# Mutating a nanobody against a Spo0A C-terminal domain protein

The target is the sporulation initiation factor Spo0A C-terminal domain-containing protein from Agathobaculum.

Target sequence: MDENMNKDDFMNDLYDYLWMPENEQGALYLHQNILFGRAADEEKIACATLPYLFRLGITPQMRGYEILCRAVILYLLDGIQNSTHLALLMTIAVERGTSLASVERACAAAVRYAWNEGYMSADDEGPDAITFREMPTVTQFIDCLAAAVRSKLGDEIKL

Starting nanobody, numbered sequentially along the chain: QVQLVESGGGLVQAGGSLRLSCAASGSISDFFFIGWYRQAPGKQRELVAVIFNDGTTGYADSVEGRSTISSDNAKNTVYLQLSSLKPEDTAVYYCNAARADDPNSLDVEEYWGQGTQVTVSS

Co-folded model of the target and the binder:
Amino acid sequence: MDENMNKDDFMNDLYDYLWMPENEQGALYLHQNILFGRAADEEKIACATLPYLFRLGITPQMRGYEILCRAVILYLLDGIQNSTHLALLMTIAVERGTSLASVERACAAAVRYAWNEGYMSADDEGPDAITFREMPTVTQFIDCLAAAVRSKLGDEIKL
Amino acid sequence: QVQLVESGGGLVQAGGSLRLSCAASGSISDFFFIGWYRQAPGKQRELVAVIFNDGTTGYADSVEGRSTISSDNAKNTVYLQLSSLKPEDTAVYYCNAARADDPNSLDVEEYWGQGTQVTVSS
Repeated sequence: MDENMNKDDFMNDLYDYLWMPENEQGALYLHQNILFGRAADEEKIACATLPYLFRLGITPQMRGYEILCRAVILYLLDGIQNSTHLALLMTIAVERGTSLASVERACAAAVRYAWNEGYMSADDEGPDAITFREMPTVTQFIDCLAAAVRSKLGDEIKL
Repeated sequence: QVQLVESGGGLVQAGGSLRLSCAASGSISDFFFIGWYRQAPGKQRELVAVIFNDGTTGYADSVEGRSTISSDNAKNTVYLQLSSLKPEDTAVYYCNAARADDPNSLDVEEYWGQGTQVTVSS
């Protein structure tokens, strides 16, 4: 029932909350800013990120899947609290009620898996390929993933 | 090196309140974040609240709306105010802090206190 089920469930729960009667004025403001701005942009970023993760073998069975999706969203949309990788990952740790170390380990495990399976070292350039000459750190991977997603979306989101 | 000492725990009736304190032996402005975790018997340690060096705060869903984290830089102390306490809040509460020279490297120096017991009776 929470956000980590999948993104469609998250968006539906958010929409239901926005339309509650006791939130009418706040819901109108949020509707205009989220559905036509931030929330719509979050959905676009998530949808653009999935093909990259699936090509790398990073799937919903991995804890790193949802964390990396969330990291790209925060990376591209949120400013001051997510201005560094430490702030970015600690924000996610707070959202998930866990430690920074646990969040970093989940990301590192997903990156190591994709690297060890050879999904990052292909020479071919697919539209959703992300490649490295050496196994990247978590911060290097997030930078590259976010850059790829930003490039794929172009000017569709206001960053 | 840096020591964190928790206090303020104890036995409290359900519906009551407690203020936990985490006193640092050095300046708390040197930490990237200071936070509170808790661990009930047989369970994994879980985050409760965190305050970052820029003053922003974060709360776990289980305590949002019933807790406030704050800092007093002059006393090098971080506080966690818990209200509307439930028996499920019974746990050992630990203070945690992280220092980072480069916040983009994810290499942090973590410090933990010894913990303070909170017991909420019905």

All structures and binding changes here came from computational prediction, with nothing measured at the bench.

## 1. Phe32Trp and Leu106Phe

This mutant underperformed the starting baseline badly in silico. The nanobody's Phe32, in CDR1, had rested against target Leu86 and Ala87, while Leu106, in CDR3, lay among target His85, Leu86, Leu89, Val138 and Thr139. Both replacements were bulkier and may have crowded these sites, but the mutant could not be placed reliably.

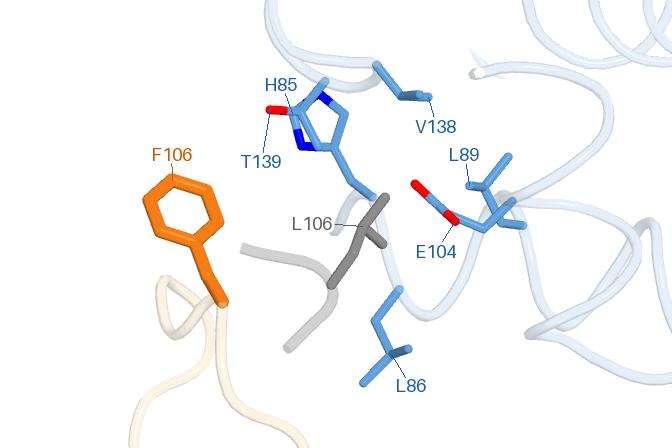
Leu106Phe laid onto the baseline pose near target His85, Leu86 and Leu89, with the old side chain gray, the new one orange and target residues blue. Here and below, any dashes link polar atoms that lie close in one sampled model; only those that persist from model to model count as bonds in the text.

## 2. Val50Ile and Pro103Val

Together these were predicted to weaken binding sharply. Val50, in CDR2, had touched target Met90 and Val94. Pro103, in CDR3, had met target Thr84 and Leu86, with a backbone hydrogen bond to the latter. No dependable pose emerged, so both the extra carbon at 50 and the loss of proline's rigidity were suspects.

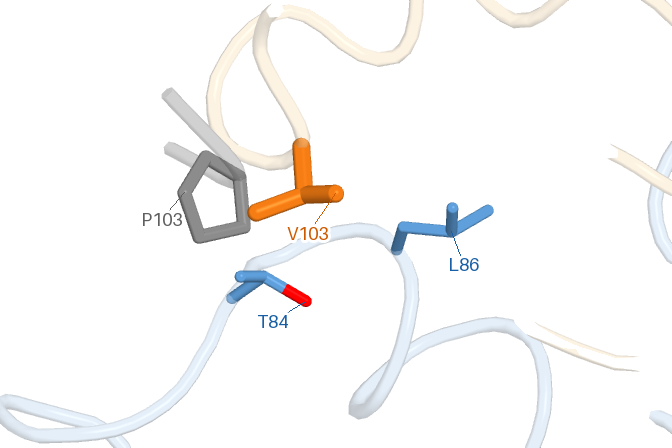
Pro103Val beside target Thr84 and Leu86.

## 3. Val50Trp and Gly58Asn

The pair underperformed in silico. Tryptophan put a large ring where valine had fitted against target Met90 and Val94, and asparagine added a polar side chain where Gly58, also in CDR2, had only grazed Val94. Crowding was plausible, though the binding mode was too uncertain to confirm it.

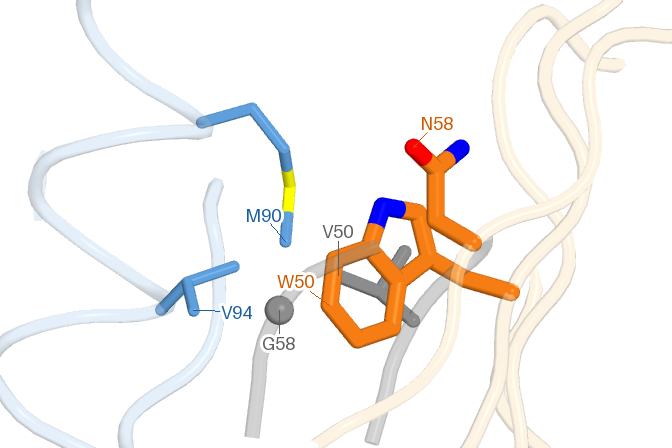
Val50Trp and Gly58Asn with target Met90 and Val94.

## 4. Phe32Leu and Thr56Asp

Predicted binding weakened greatly. Leucine kept position 32 hydrophobic but removed the flat ring that had covered target Leu86 and Ala87. Aspartate added a charge at a CDR2 position with no consistent target contact. The lost ring seemed the likelier cause, but there was no trustworthy pose to check.

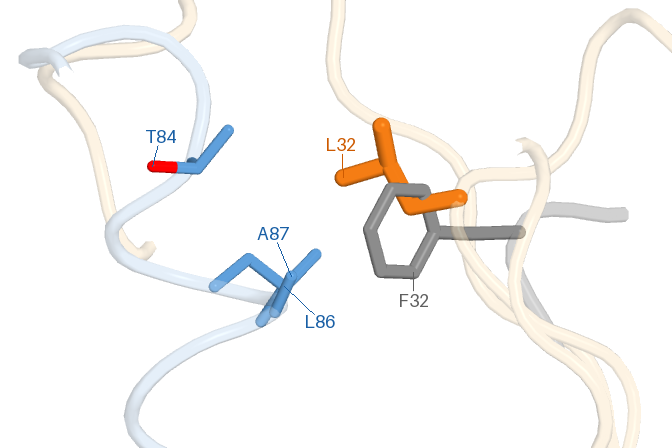
Phe32Leu near target Thr84, Leu86 and Ala87.

## 5. Pro103Arg and Leu106Lys

This combination underperformed by a wide margin in silico. Two nonpolar CDR3 residues, both touching target Leu86, became long and positively charged. Burying charge near target Leu86, Leu89 and Val138 would probably be costly, although the new contacts could not be resolved.

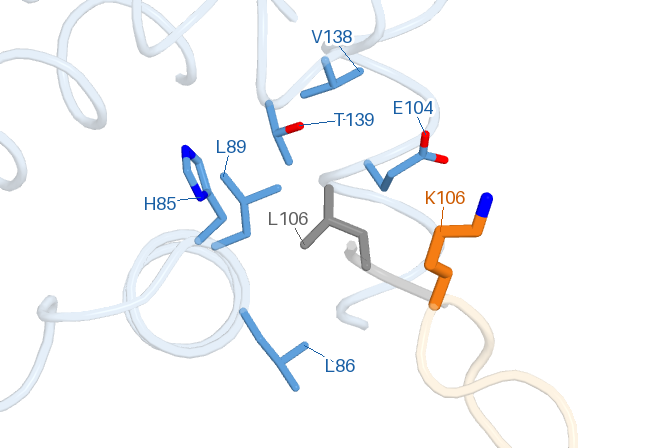
Leu106Lys laid onto the baseline pose among target His85, Leu86, Leu89 and Val138.

## 6. Phe33Ile and Tyr59Asp

These mutations were predicted to weaken binding severely, leaving the complex ill defined. Phe33, in CDR1, had spanned target Met90 and Leu100, which a shorter isoleucine might not manage. Tyr59, in CDR2, had only brushed target Val94, but swapping its ring for a charge could have disturbed the nanobody itself.

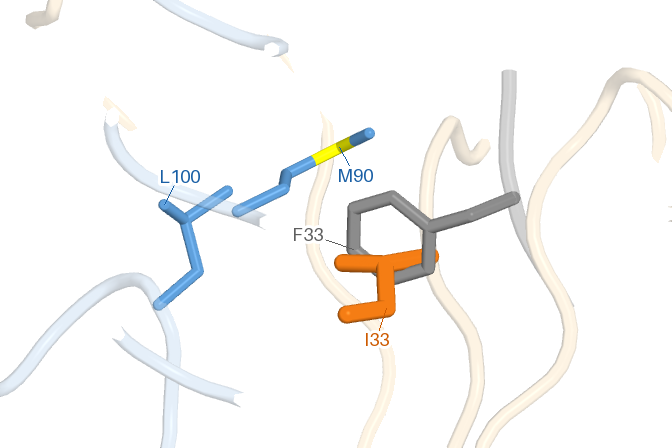
Phe33Ile with target Met90 and Leu100.

## 7. Pro103Asn and Leu106Ile

In silico, the mutant heavily underperformed the baseline. Asparagine replaced the rigid proline beside target Thr84 and Leu86 with something polar and flexible. Isoleucine kept leucine's size but branched closer to the backbone, possibly fitting less well by target Leu89 and Val138. No reliable arrangement was found to distinguish these ideas.

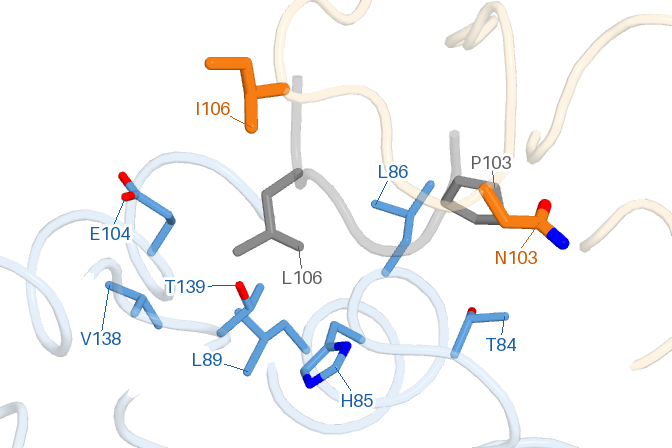
Leu106Ile and Pro103Asn laid onto the baseline pose near target Thr84, His85, Leu86 and Leu89.

## 8. Tyr59Ile and Leu106His

The prediction was for much weaker binding. Histidine brought a polar ring into the largely nonpolar site leucine had occupied, around target Leu86, Leu89 and Val138. That looked more disruptive than losing Tyr59's marginal contact with target Val94, but the nanobody's placement remained unresolved.

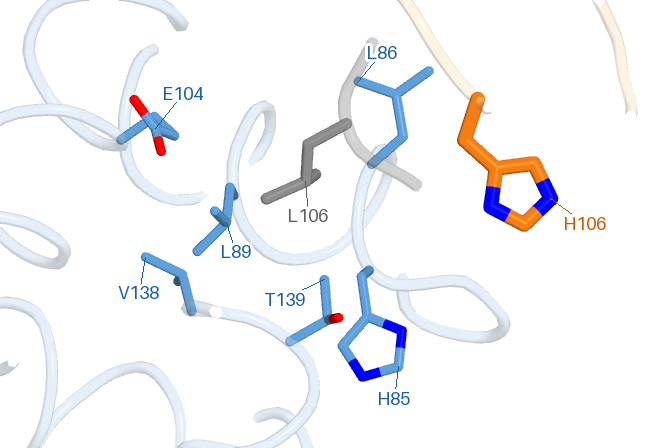
Leu106His laid onto the baseline pose near target His85, Leu86, Leu89 and Val138.

## 9. Phe32Val and Val108Met

This pair also underperformed markedly in silico, with no credible pose. Valine offered much less surface than Phe32 had presented to target Leu86 and Ala87. In CDR3, methionine lengthened a side chain that had touched target Leu86 and Leu100. Both were still hydrophobic, suggesting that shape mattered too.

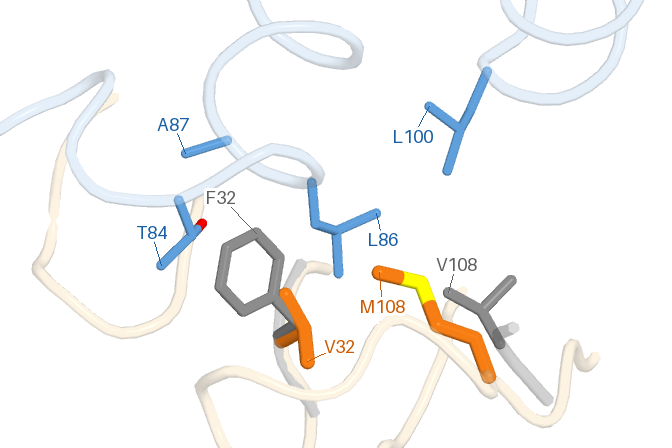
Val108Met and Phe32Val laid onto the baseline pose near target Leu86, Ala87 and Leu100.

## 10. Thr56Ile and Arg99Tyr

Predicted binding was essentially unchanged, and neither mutation was kept. Ile56 reached target Gln81, where threonine had had no regular partner, while CDR3 position 99 made no lasting contact as arginine or tyrosine. A nonpolar touch on a polar residue apparently offered little.

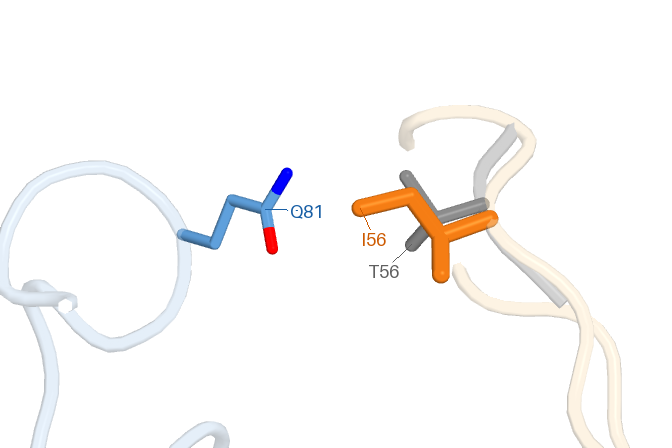
Thr56Ile next to target Gln81.

## 11. Phe52Lys and Asn104Tyr

The mutant roughly matched the baseline in silico and was not adopted. Phe52, in CDR2, had contacted target Met90, and Asn104, in CDR3, had touched target Thr84 and hydrogen-bonded to His85. Now the nanobody bound in a different pose, with Lys52 against target Leu86 and Tyr104 against target Arg112. The tie therefore said little about whether the original pose tolerated either mutation.

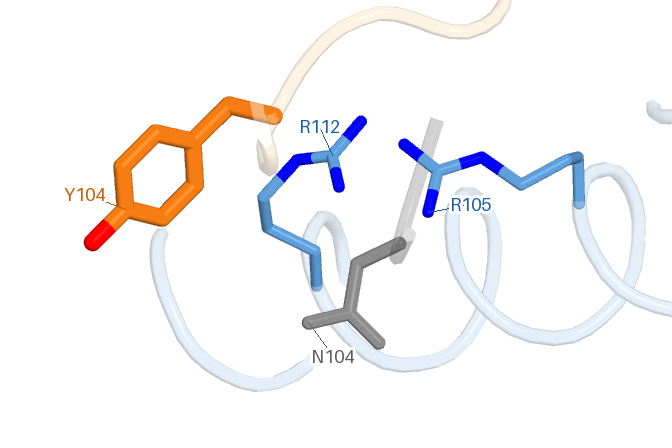
Asn104Tyr near target Arg105 and Arg112, with the old binder laid onto the new pose.

## 12. Phe33Tyr and Pro103Met

A steep weakening of binding was predicted. Tyrosine added a hydroxyl to the ring facing target Met90 and Leu100, perhaps with no partner for it. Methionine kept position 103 nonpolar but lacked the backbone constraint that may have positioned the hydrogen bond to target Leu86. The resulting pose was too doubtful to interpret.

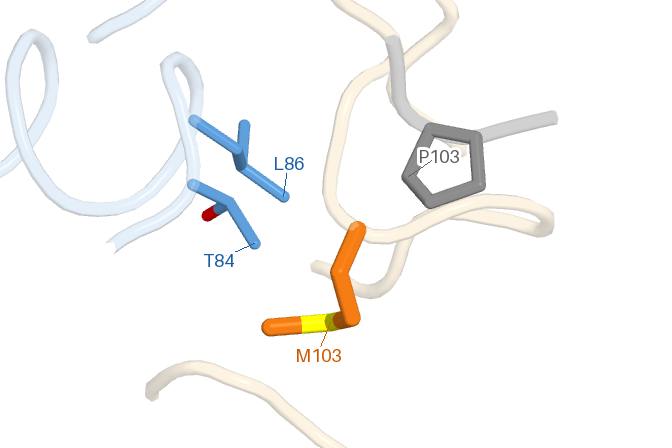
Pro103Met beside target Thr84 and Leu86.

## 13. Phe32Tyr and Phe33Gly

Changing both CDR1 phenylalanines made the design underperform drastically in silico. Glycine removed the side chain that had met target Met90 and Leu100, and tyrosine added polarity near target Leu86 and Ala87. Lost hydrophobic contact was a reasonable guess, though no convincing complex was obtained.

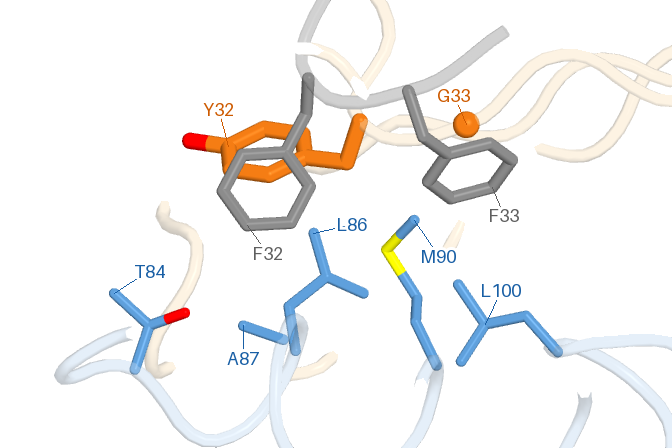
Phe32Tyr and Phe33Gly with target Thr84, Leu86, Ala87, Met90 and Leu100.

## 14. Asn104His and Val108Tyr

This mutant outperformed in silico and became the baseline. His104 kept asparagine's contact with target Thr84 and a hydrogen bond to His85, though the bond to that residue's backbone was lost. Tyr108 retained valine's contacts with target Leu86 and Leu100 and added a hydrogen bond to target Glu104. The framework's Tyr37 also gained one to the backbone of target Thr98.

Tyrosine seemed well suited to a nonpolar patch bordered by an acid, but neither mutation was tested alone.

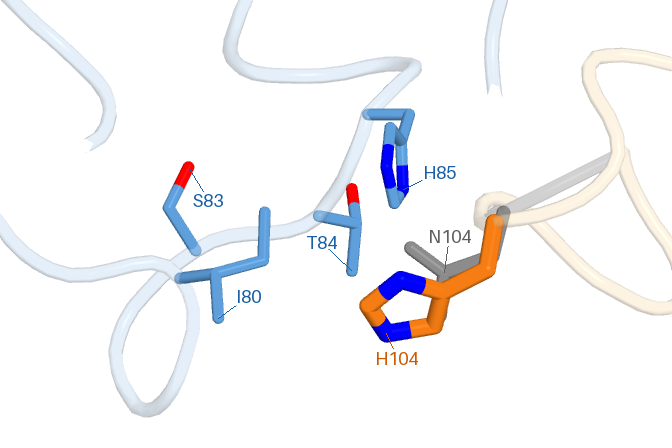
Asn104His near target Ile80, Ser83, Thr84 and His85.

## 15. Tyr59Leu and Leu106Phe

Against the new baseline, these were predicted to weaken binding substantially. Leu106 had been surrounded by target His85, Leu86, Leu89, Glu104, Val138 and Thr139, whereas Tyr59 had merely skimmed target Val94. As in mutant 1, Phe106 came with an unresolved pose, consistent with a site that demands a particular shape. Losing Tyr59 could also have contributed.

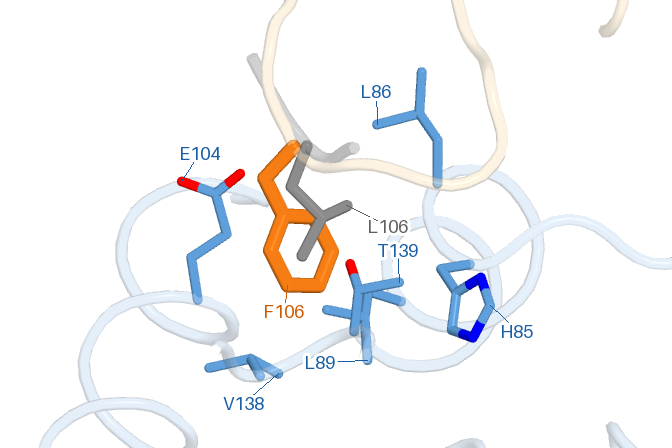
Leu106Phe among target His85, Leu86, Leu89, Glu104, Val138 and Thr139.

## 16. Asp54Asn and Gly58Arg

The pair outperformed the baseline by a wide margin in silico, and both were carried forward. Where Gly58 had hardly reached target Val94, Arg58 lay along Thr91 and Val94 and formed a salt bridge with target Asp78. Arginine's long stem and charged tip probably suited that mixed surface. CDR2 position 54 had no consistent contact either way, although removing its negative charge may have helped.

The nanobody's Phe33 also gained target Leu86, and framework Leu47 gained target Met90 while losing its contact and backbone hydrogen bond with Gly97. Tyr37 moved its hydrogen bond from the target's Thr98 backbone to that of Leu100.

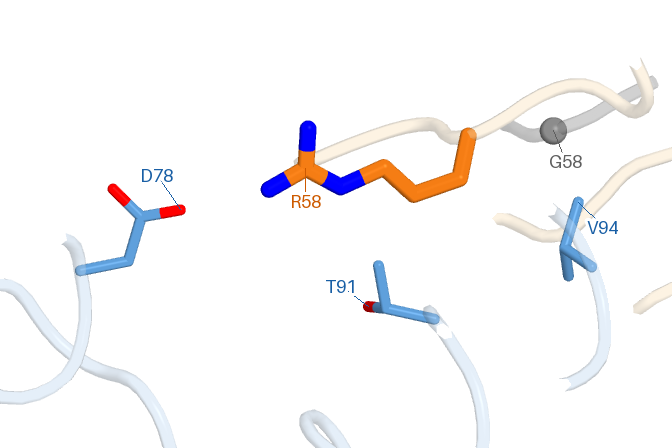
Gly58Arg with target Asp78, Thr91 and Val94.

## 17. Val50Ile and Leu106Ile

These conservative mutations were predicted to weaken binding greatly and were dropped. Ile50 kept target Met90 but lost Val94. Ile106 kept target His85, Leu89 and Val138 and touched Glu104, but lost Leu86 and Thr139.

Elsewhere, the nanobody's Phe33 lost target Leu86, Tyr37 lost its hydrogen bond to target Leu100, and Leu47 traded target Ala93 for its earlier Gly97 interactions. Small shape changes seemed to have unsettled the wider interface, though the blame could not be divided.

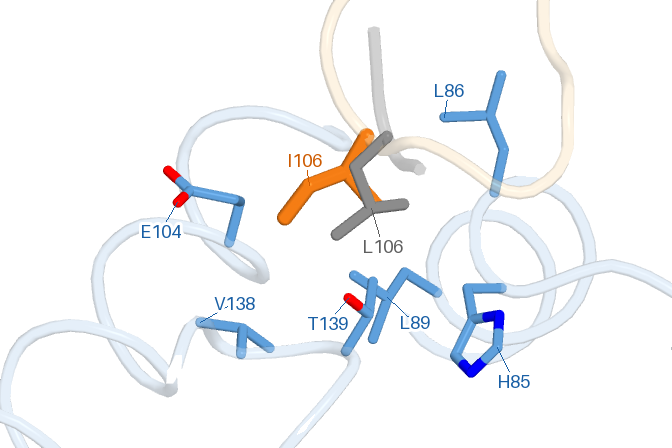
Leu106Ile among target His85, Leu86, Leu89, Glu104, Val138 and Thr139.

## What the target wants

The best design was mutant 16, carrying Asp54Asn, Gly58Arg, Asn104His and Val108Tyr. It far outperformed the start in silico, with moderate confidence in its predicted interface.

Final sequence: QVQLVESGGGLVQAGGSLRLSCAASGSISDFFFIGWYRQAPGKQRELVAVIFNNGTTRYADSVEGRSTISSDNAKNTVYLQLSSLKPEDTAVYYCNAARADDPHSLDYEEYWGQGTQVTVSS

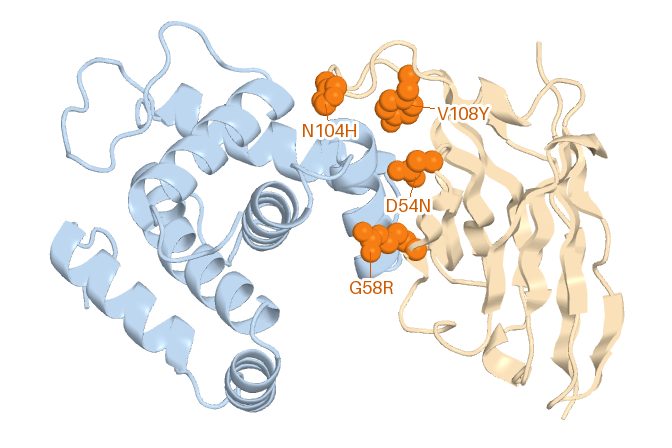
The final complex, with the target pale blue, the nanobody pale orange and side chains that differ from the start as orange spheres.

The predictions favored close nonpolar cover of the target's helical Leu86, Ala87, Leu89, Met90, Val94 and Leu100. On the nanobody, that meant phenylalanines at 32 and 33, a small valine at 50, a rigid proline at 103 and leucine at 106, supported by Phe52 and framework Tyr37 and Leu47.

Around that core, they favored side chains that reach polar partners: arginine at 58 for target Asp78, tyrosine at 108 for target Glu104, and histidine or asparagine at 104 for target His85.

They argued against resizing, rebranching or adding polarity to the core. Every mutant altering nanobody position 32, 33, 50, 103 or 106 underperformed in silico, as did those replacing Tyr59. Since all mutations came in pairs, these patterns deserve more weight than any single substitution.